Mutating an antibody Fv against a fungal 3CxxC-type protein

The target is a 3CxxC-type domain-containing protein from Sordariomycetes, possibly a single domain of it.

Target sequence (residues unprefixed): MSTETRFSFMFPSLHDEIVDAVTEDMGEPWFNHDEDDVHADNEYATHVMGRFTCDNPTCSKGSWGSKKVAILIQRYRNNGYNAIVFNQRCGSCNALGTFEIDEKSYIERVAYRLKKWAGVRMERQPYSTKKGLPHRRELCEGCRLGYCQEG

Starting Fv (heavy chain H: and light chain L:, each numbered sequentially): VH: QVQLVQSGAEVKKPGASVKLSCKASGFTLGTSFISWVRQAPGQGLEWMGEILSIFGIINYAQKFQGRVTITADTSTSTAYMELSSLRSEDTAVYYCARLRYEYESGGTSSSDVYFSSWGQGTLVTVSS VL: DIQMTQSPSSLSASVGDKVTITCHASQGIKNFLAWYQQKPGKAPKPLIYAASKLASGVPSRFSGGGSGADYTLTISSLQPEDFATYYCQQLYSLPYTFGQGTKVEIK

A model of the two together, with the target as the first chain:
Amino acid sequence: MSTETRFSFMFPSLHDEIVDAVTEDMGEPWFNHDEDDVHADNEYATHVMGRFTCDNPTCSKGSWGSKKVAILIQRYRNNGYNAIVFNQRCGSCNALGTFEIDEKSYIERVAYRLKKWAGVRMERQPYSTKKGLPHRRELCEGCRLGYCQEG
Amino acid sequence: QVQLVQSGAEVKKPGASVKLSCKASGFTLGTSFISWVRQAPGQGLEWMGEILSIFGIINYAQKFQGRVTITADTSTSTAYMELSSLRSEDTAVYYCARLRYEYESGGTSSSDVYFSSWGQGTLVTVSS
Amino acid sequence: DIQMTQSPSSLSASVGDKVTITCHASQGIKNFLAWYQQKPGKAPKPLIYAASKLASGVPSRFSGGGSGADYTLTISSLQPEDFATYYCQQLYSLPYTFGQGTKVEIK
Repeated sequence: MSTETRFSFMFPSLHDEIVDAVTEDMGEPWFNHDEDDVHADNEYATHVMGRFTCDNPTCSKGSWGSKKVAILIQRYRNNGYNAIVFNQRCGSCNALGTFEIDEKSYIERVAYRLKKWAGVRMERQPYSTKKGLPHRRELCEGCRLGYCQEG
Repeated sequence: QVQLVQSGAEVKKPGASVKLSCKASGFTLGTSFISWVRQAPGQGLEWMGEILSIFGIINYAQKFQGRVTITADTSTSTAYMELSSLRSEDTAVYYCARLRYEYESGGTSSSDVYFSSWGQGTLVTVSS
Repeated sequence: DIQMTQSPSSLSASVGDKVTITCHASQGIKNFLAWYQQKPGKAPKPLIYAASKLASGVPSRFSGGGSGADYTLTISSLQPEDFATYYCQQLYSLPYTFGQGTKVEIK
């Protein structure tokens, strides 16, 4: 049986939502499926929200929420983008688990970044949490503890 | 086109430290996990740790915790590994390796991983 | 830590033979398993990822199988360039761990 445990995630199914969110302001973006493409001309590291579940059968951890899920947003020429979300590891067993993204936070963060790169004048950042670049090792520590409720 | 080029061989005495470099080209260093893996003479491969520098994520194998420091300088596209308090059993070839994400065809949201690119290796000899 | 145990430790075979190497993990690893080939004095080269998928540029005579805790690498028709040491590796849980290696010698 194939499991859906992963190292990282892309969400091409959310591309239409991104298009709806940005096109009037910056024109239609296109989603680049390639990861680590050297042709990215800008990138921004920030956070989204989601819920992780440890599915390691030798581990008693369950699920945890996180407001500090690492997302790398990459820009490509002609309104291209990619957004890569990195899994967290279980704080008890260090294994990968399953992940359910908070789609609203993804759409808001990616759309905001694309518009900002396009020079669109923005109101205050919609997340209001003052979250920017991730803290070193904080994501790993949250995963190791198994309780990542704080943004 | 992806390349990892490592610094040259080192000879050290027990108790010393060594700092190895791994220069990347053909990809953006800071957005890929870079691992350090060593191989003692005639033995197998041993993962030491990893860095994803754009997020400041660093993980070490517990065996090396406290002795290993992995860093990266994205302005020079170079990753580093420093191992302190060297012992004769630290004699090994040290590799840097890039973790590659592979997505299934059809644009799925999931990736599989493996070490796709390896540096040529750096021999560190610790002589007593 | 997840221990990876390969079998056999070494083998000798003739060109054209089918070779099978096994890898046992101390727990299930959800197909986060890769195989590498290493020739003397060289860095490892990826062969298989996700238990059964071929890495780019790898000849189709290499195949991987298995699930759960038990995996195999098969070379369907051994070629002279296939003499090497082969390693499995799990990538499910940190620290990433390798099998001890299987040396394949061409007779």

All structures and effects described here are computed predictions, not measurements, and may not reflect real binding.

Trial 1 mutates Y to H at position L:92, in CDR-L3, and predicted binding falls far below that of the starting design, our first baseline. L:Y92 hydrogen bonds to D55 and the N56 backbone, packs against N56 and A95, and uses its own backbone to bond with R89 and L96. The variant has no reliable pose, so its contacts cannot be read. Histidine is shorter and more polar, and probably cannot both reach D55 and fill the same space.

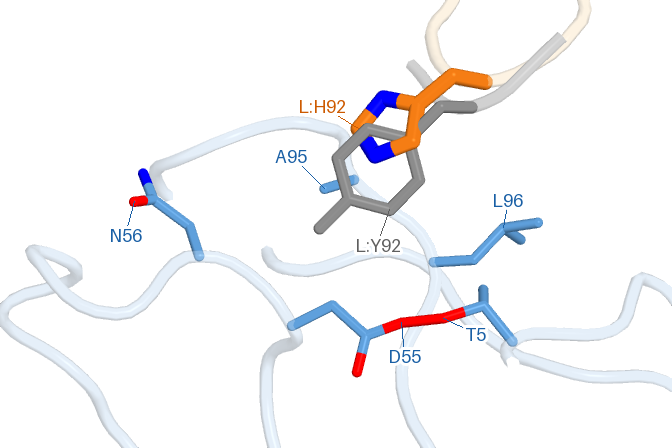
Y to H at position L:92 near target T5, D55, N56, A95 and L96, with the old side chain gray, the new one orange and target residues blue. Throughout, dashed lines are the polar contacts of just the one model drawn; the discussion ignores those that don't recur across predictions.

Trial 2 changes F to G at position H:33, in CDR-H1. Relative to the baseline, this makes the Fv a much poorer predicted binder. H:F33 rests on F7, as do H:L99, H:Y101 and H:V113, and without it no dependable complex emerges. Glycine likely leaves a hole in this hydrophobic cluster and may also loosen the loop.

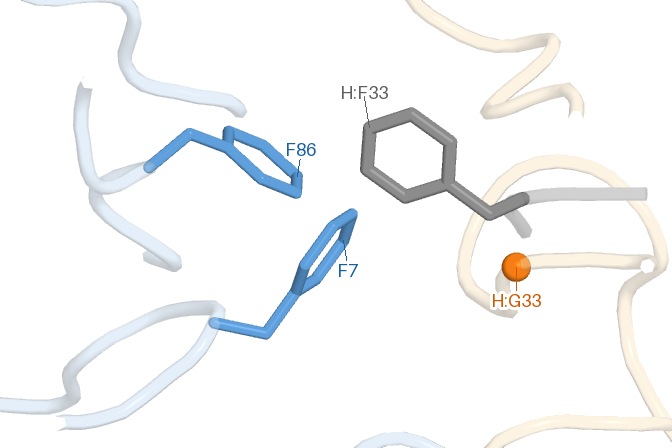
F to G at position H:33, with target F7 and F86.

Trial 3 combines F to R at position H:55 with S to G at position H:111: a far worse binder, by prediction. H:F55, in CDR-H2, lies across a nonpolar patch made of A45, A70, I71, L72 and F86. H:S111, in CDR-H3, hydrogen bonds to S8 through both backbone and side chain. The variant cannot be placed with confidence. Burying a charge and removing a hydroxyl could each be costly, and this trial cannot separate them.

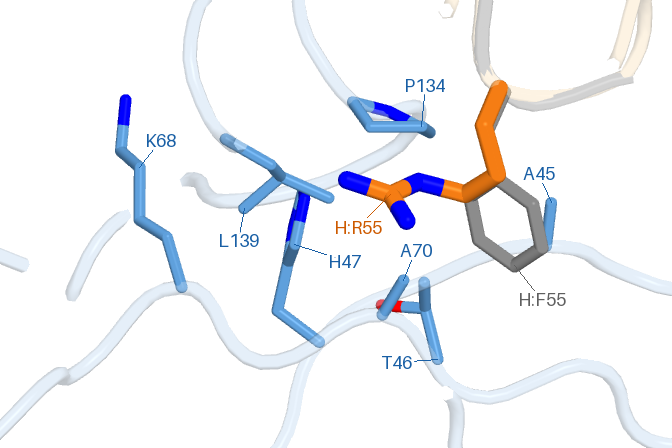
F to R at position H:55, overlaid on the earlier pose, with target residues including A45, T46, H47, K68 and A70.

Trial 4 changes only F to Q at position H:55, and the variant seems, in the prediction, to bind much less strongly than the baseline. Again the pose is uncertain. Glutamine is neutral, so the problem here goes beyond charge: both polar replacements suggest that the patch needs a broad hydrophobic face. We keep the starting design.

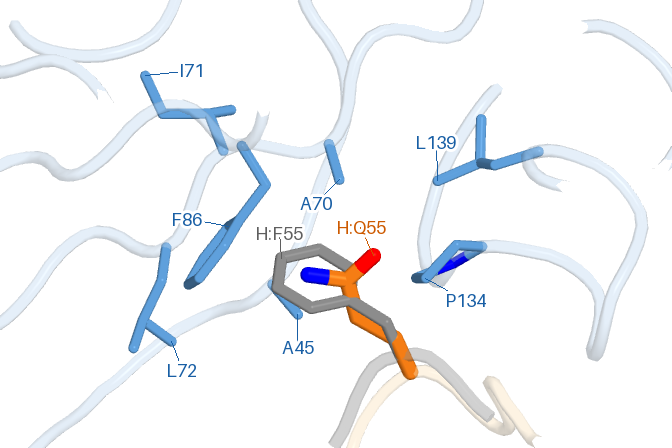
F to Q at position H:55, overlaid on the earlier pose, with target residues including A45, A70, I71, L72 and F86.

In trial 5, the variant with S to Y at position L:93 is predicted to bind about equally well. Serine hydrogen bonds to the C93 backbone and packs on A95; tyrosine keeps the A95 contact but bonds to N56. Nearby, L:L91 gains a backbone bond to R89 and L:Y92 touches T5, while L:Q27 loses its N56 bond and T58 packing, and L:K30 its bond to the D55 backbone. Gains and losses appear to cancel, and the baseline stands.

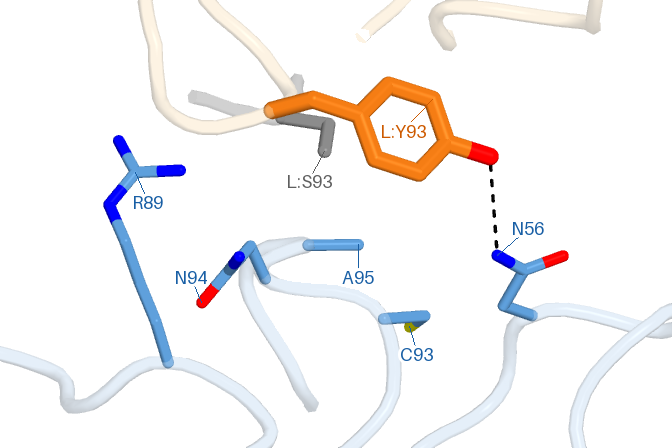
S to Y at position L:93, with target N56, R89, C93, N94 and A95.

Trial 6 pairs G to A at position H:26 with S to G at position L:93. Predicted binding after these mutations is sharply reduced. H:26, in CDR-H1, only grazes V38 with either residue. L:G93 gives up the C93 bond and A95 packing, merely brushing R89 and N94. The pose moves, and H:S109 and H:S111 lose their backbone pairing with M10 and S8. A more flexible CDR-L3 is a plausible cause, but neither mutation is tested alone.

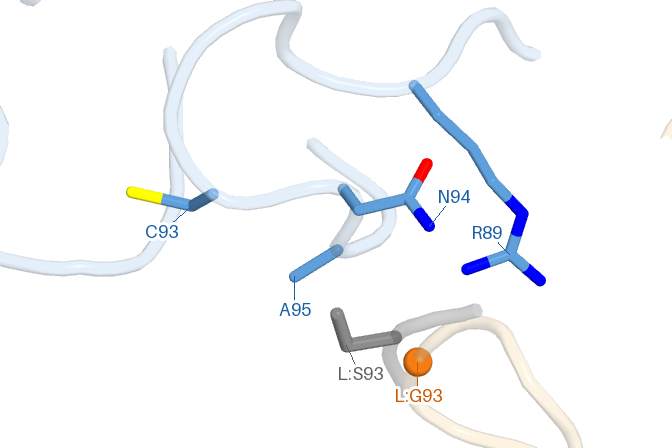
S to G at position L:93, with target R89, C93, N94 and A95.

Trial 7 mutates G to T at position H:26 and S to A at position L:93. Relative to the baseline, the pair makes a better predicted binder, and both are carried forward. H:T26 still hardly meets V38. L:A93 loses the C93 bond but stays against A95. Across the L:93 variants, that packing seems to matter more than the serine hydroxyl. No new contact explains the gain, however, and we cannot credit either mutation individually.

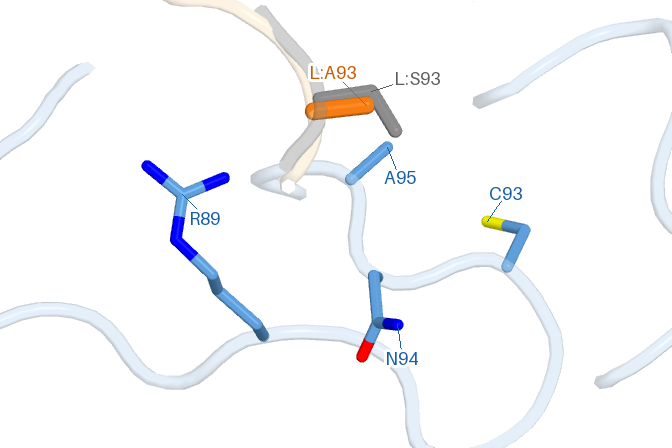
S to A at position L:93, with target R89, C93, N94 and A95.

Trial 8 is S to G at position H:110, in CDR-H3: a better predicted binder, and the new baseline. Serine hydrogen bonds to R6 and packs on R6 and F9, whereas glycine only skims R6, S8 and F9. H:S109 also stops packing on M10. These losses do not account for an improvement. Perhaps glycine lets the loop lie more comfortably along the target strand.

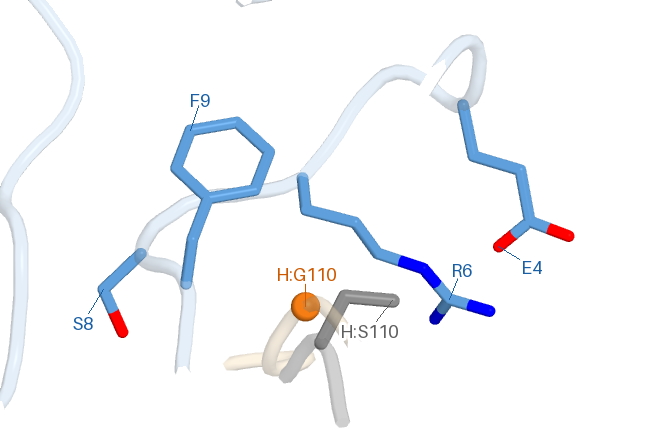
S to G at position H:110, with target E4, R6, S8 and F9.

Trial 9 makes Y to E at position H:101 and G to S at position H:110. The prediction suggests that this variant binds less strongly than the baseline. H:Y101 packs on F7 and F86; glutamate keeps F7 and hydrogen bonds to S8, but leaves F86. The restored serine makes only glancing contact with E4, T5 and R6. H:Y103 comes off F9, and H:S111 loses its backbone pairing with F7 and S8. A carboxylate probably suits this aromatic cluster poorly, but undoing trial 8 may also contribute. Neither mutation is kept.

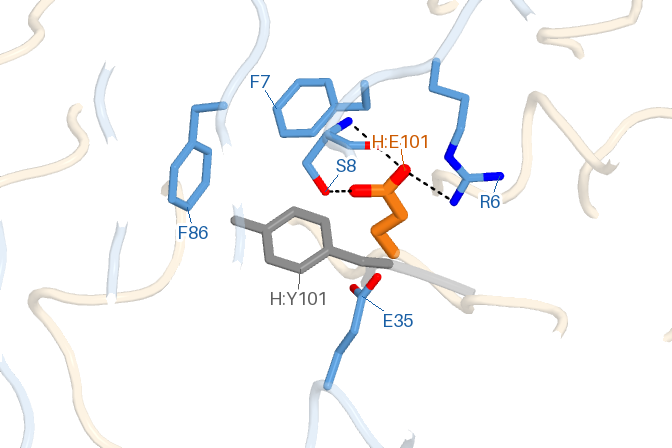
Y to E at position H:101, with target R6, F7, S8, E35 and F86.

In trial 10, the variant with R to Y at position H:100 is expected to bind worse, and is set aside. Arginine lies at the edge of E35, while tyrosine hydrogen bonds to D36. The Fv repositions: H:F33 reaches F86 and the H:G110 backbone bonds to E4 and F7, but H:Y103 loses its S8 bond and H:S111 its pairing with F7 and S8. The new contacts apparently do not repay the disturbed strand pairing, and losing a positive charge beside acidic residues may add to the cost.

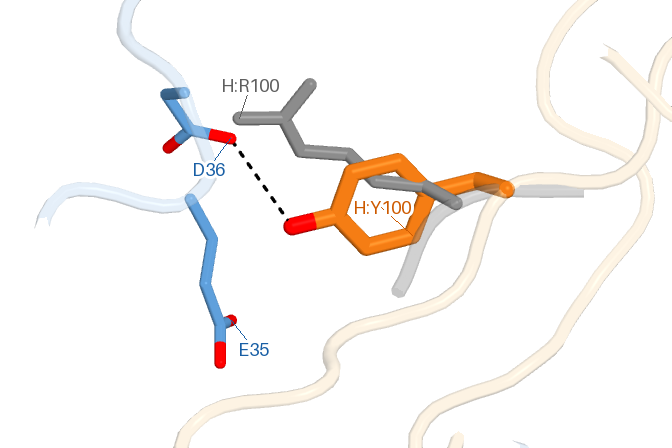
R to Y at position H:100, with target E35 and D36.

Trial 11 joins R to G at position H:98 with E to D at position H:102. Predicted binding after these CDR-H3 mutations is reduced, so the baseline stays. H:R98 is in marginal contact with D37, which glycine loses. H:E102 has no consistent partner, while aspartate sits close to the like charges of E35 and D36. H:R100 gains a salt bridge to D36, evidently without compensating. Repulsion or the missing arginine could be responsible.

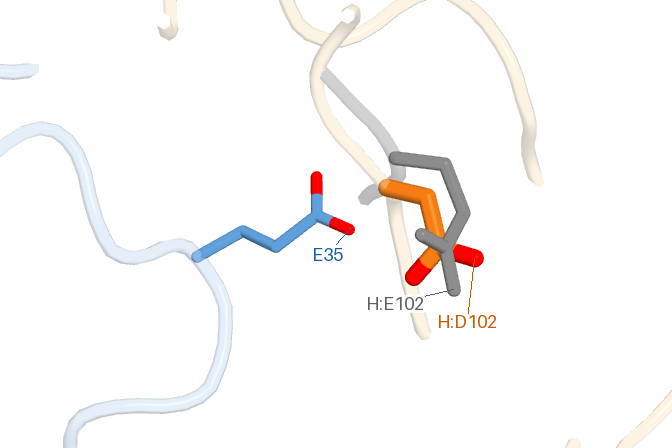
E to D at position H:102, with target E35.

Trial 12 changes D to Y at position H:112, in CDR-H3. Relative to the baseline, this gives a better predicted binder, and it is carried forward. Aspartate forms a salt bridge with R6; tyrosine both hydrogen bonds to R6 and packs against it. H:F33 also reaches F86, and the H:G107 backbone gains bonds to S13. Arginine offers a flat face and an aliphatic stem as well as a charge, so a ring may be worth more here than an ion pair.

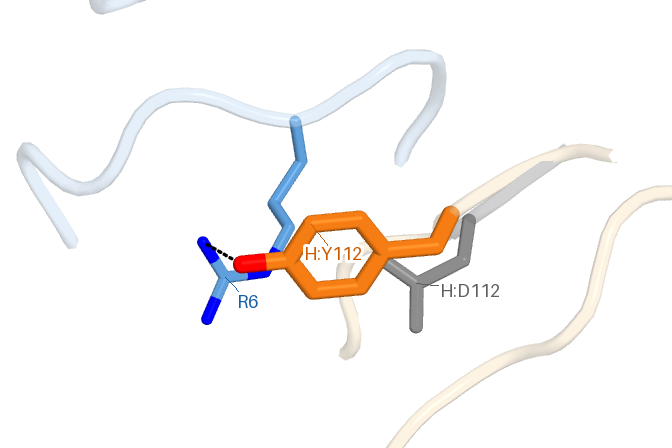
D to Y at position H:112, with target R6.

Trial 13 is S to A at position H:109: essentially no change in predicted binding, and serine stays. Both residues pair with the M10 backbone and pack on M10, though alanine loses contact with P12. This CDR-H3 position seems to work through its backbone more than its hydroxyl.

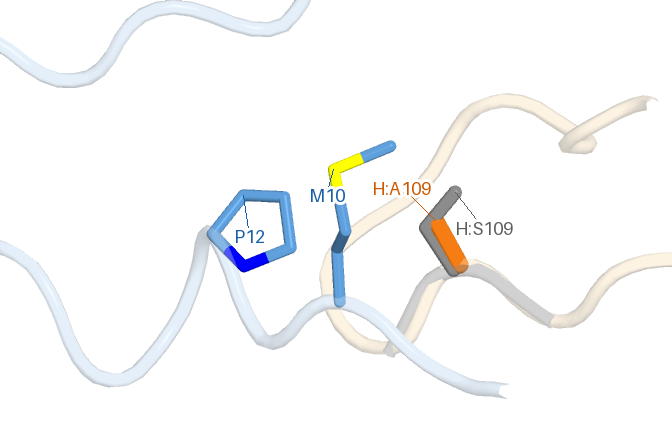
S to A at position H:109, with target M10 and P12.

Trial 14 combines Y to F at position H:103 with G to L at position H:107, both in CDR-H3. As modelled, the variant seems to bind about as strongly as the baseline. Phenylalanine keeps the packing on S8, F9 and M10, loses the S8 hydrogen bond, and trades E35 for I84. Leucine retains the backbone bonds to S13 and adds packing there, while L:Y92 loses its D55 bond. The mutations may each be neutral or may offset one another, and neither is kept.

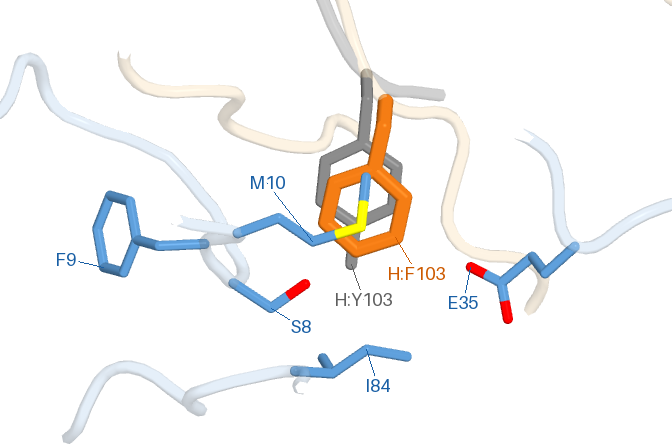
Y to F at position H:103, with target S8, F9, M10, E35 and I84.

The best design overall comes from trial 12, carrying H:T26, H:G110, H:Y112 and L:A93. It has a confidently modelled interface and is predicted to bind far better than the start.

Final sequence: VH: QVQLVQSGAEVKKPGASVKLSCKASTFTLGTSFISWVRQAPGQGLEWMGEILSIFGIINYAQKFQGRVTITADTSTSTAYMELSSLRSEDTAVYYCARLRYEYESGGTSGSYVYFSSWGQGTLVTVSS VL: DIQMTQSPSSLSASVGDKVTITCHASQGIKNFLAWYQQKPGKAPKPLIYAASKLASGVPSRFSGGGSGADYTLTISSLQPEDFATYYCQQLYALPYTFGQGTKVEIK

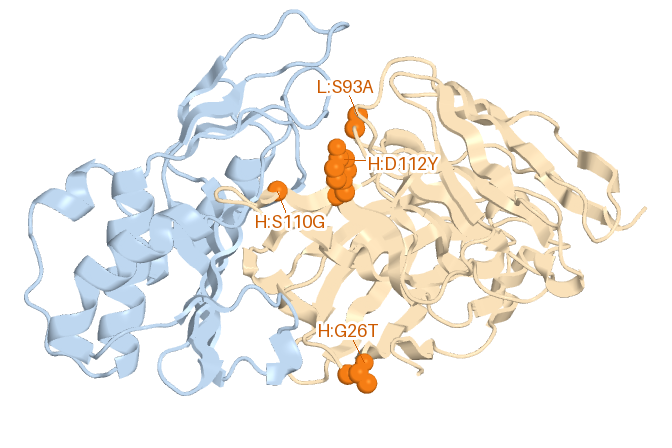
The final complex, with the target pale blue, the binder pale orange and side chains that differ from the start as orange spheres.

For this target, the predictions favor large hydrophobic anchors: phenylalanine at H:55 on the patch around A70, L72 and F86, and aromatic rings at H:33 and probably H:101 against F7 and F86. On the light chain, they favor tyrosine at L:92 beside D55 and N56, and a side chain at L:93 that reaches A95, for which alanine suffices.

They also favor CDR-H3 backbone pairing with F7, S8 and M10 through H:S111 and H:109, with glycine at H:110 and tyrosine at H:112 against R6. They disfavor polar residues at H:55, glycine at H:33, histidine at L:92 and, less certainly, removing arginines or bringing acids closer around E35 to D37. An added hydrogen bond is not expected to help when it comes at the expense of that backbone pairing.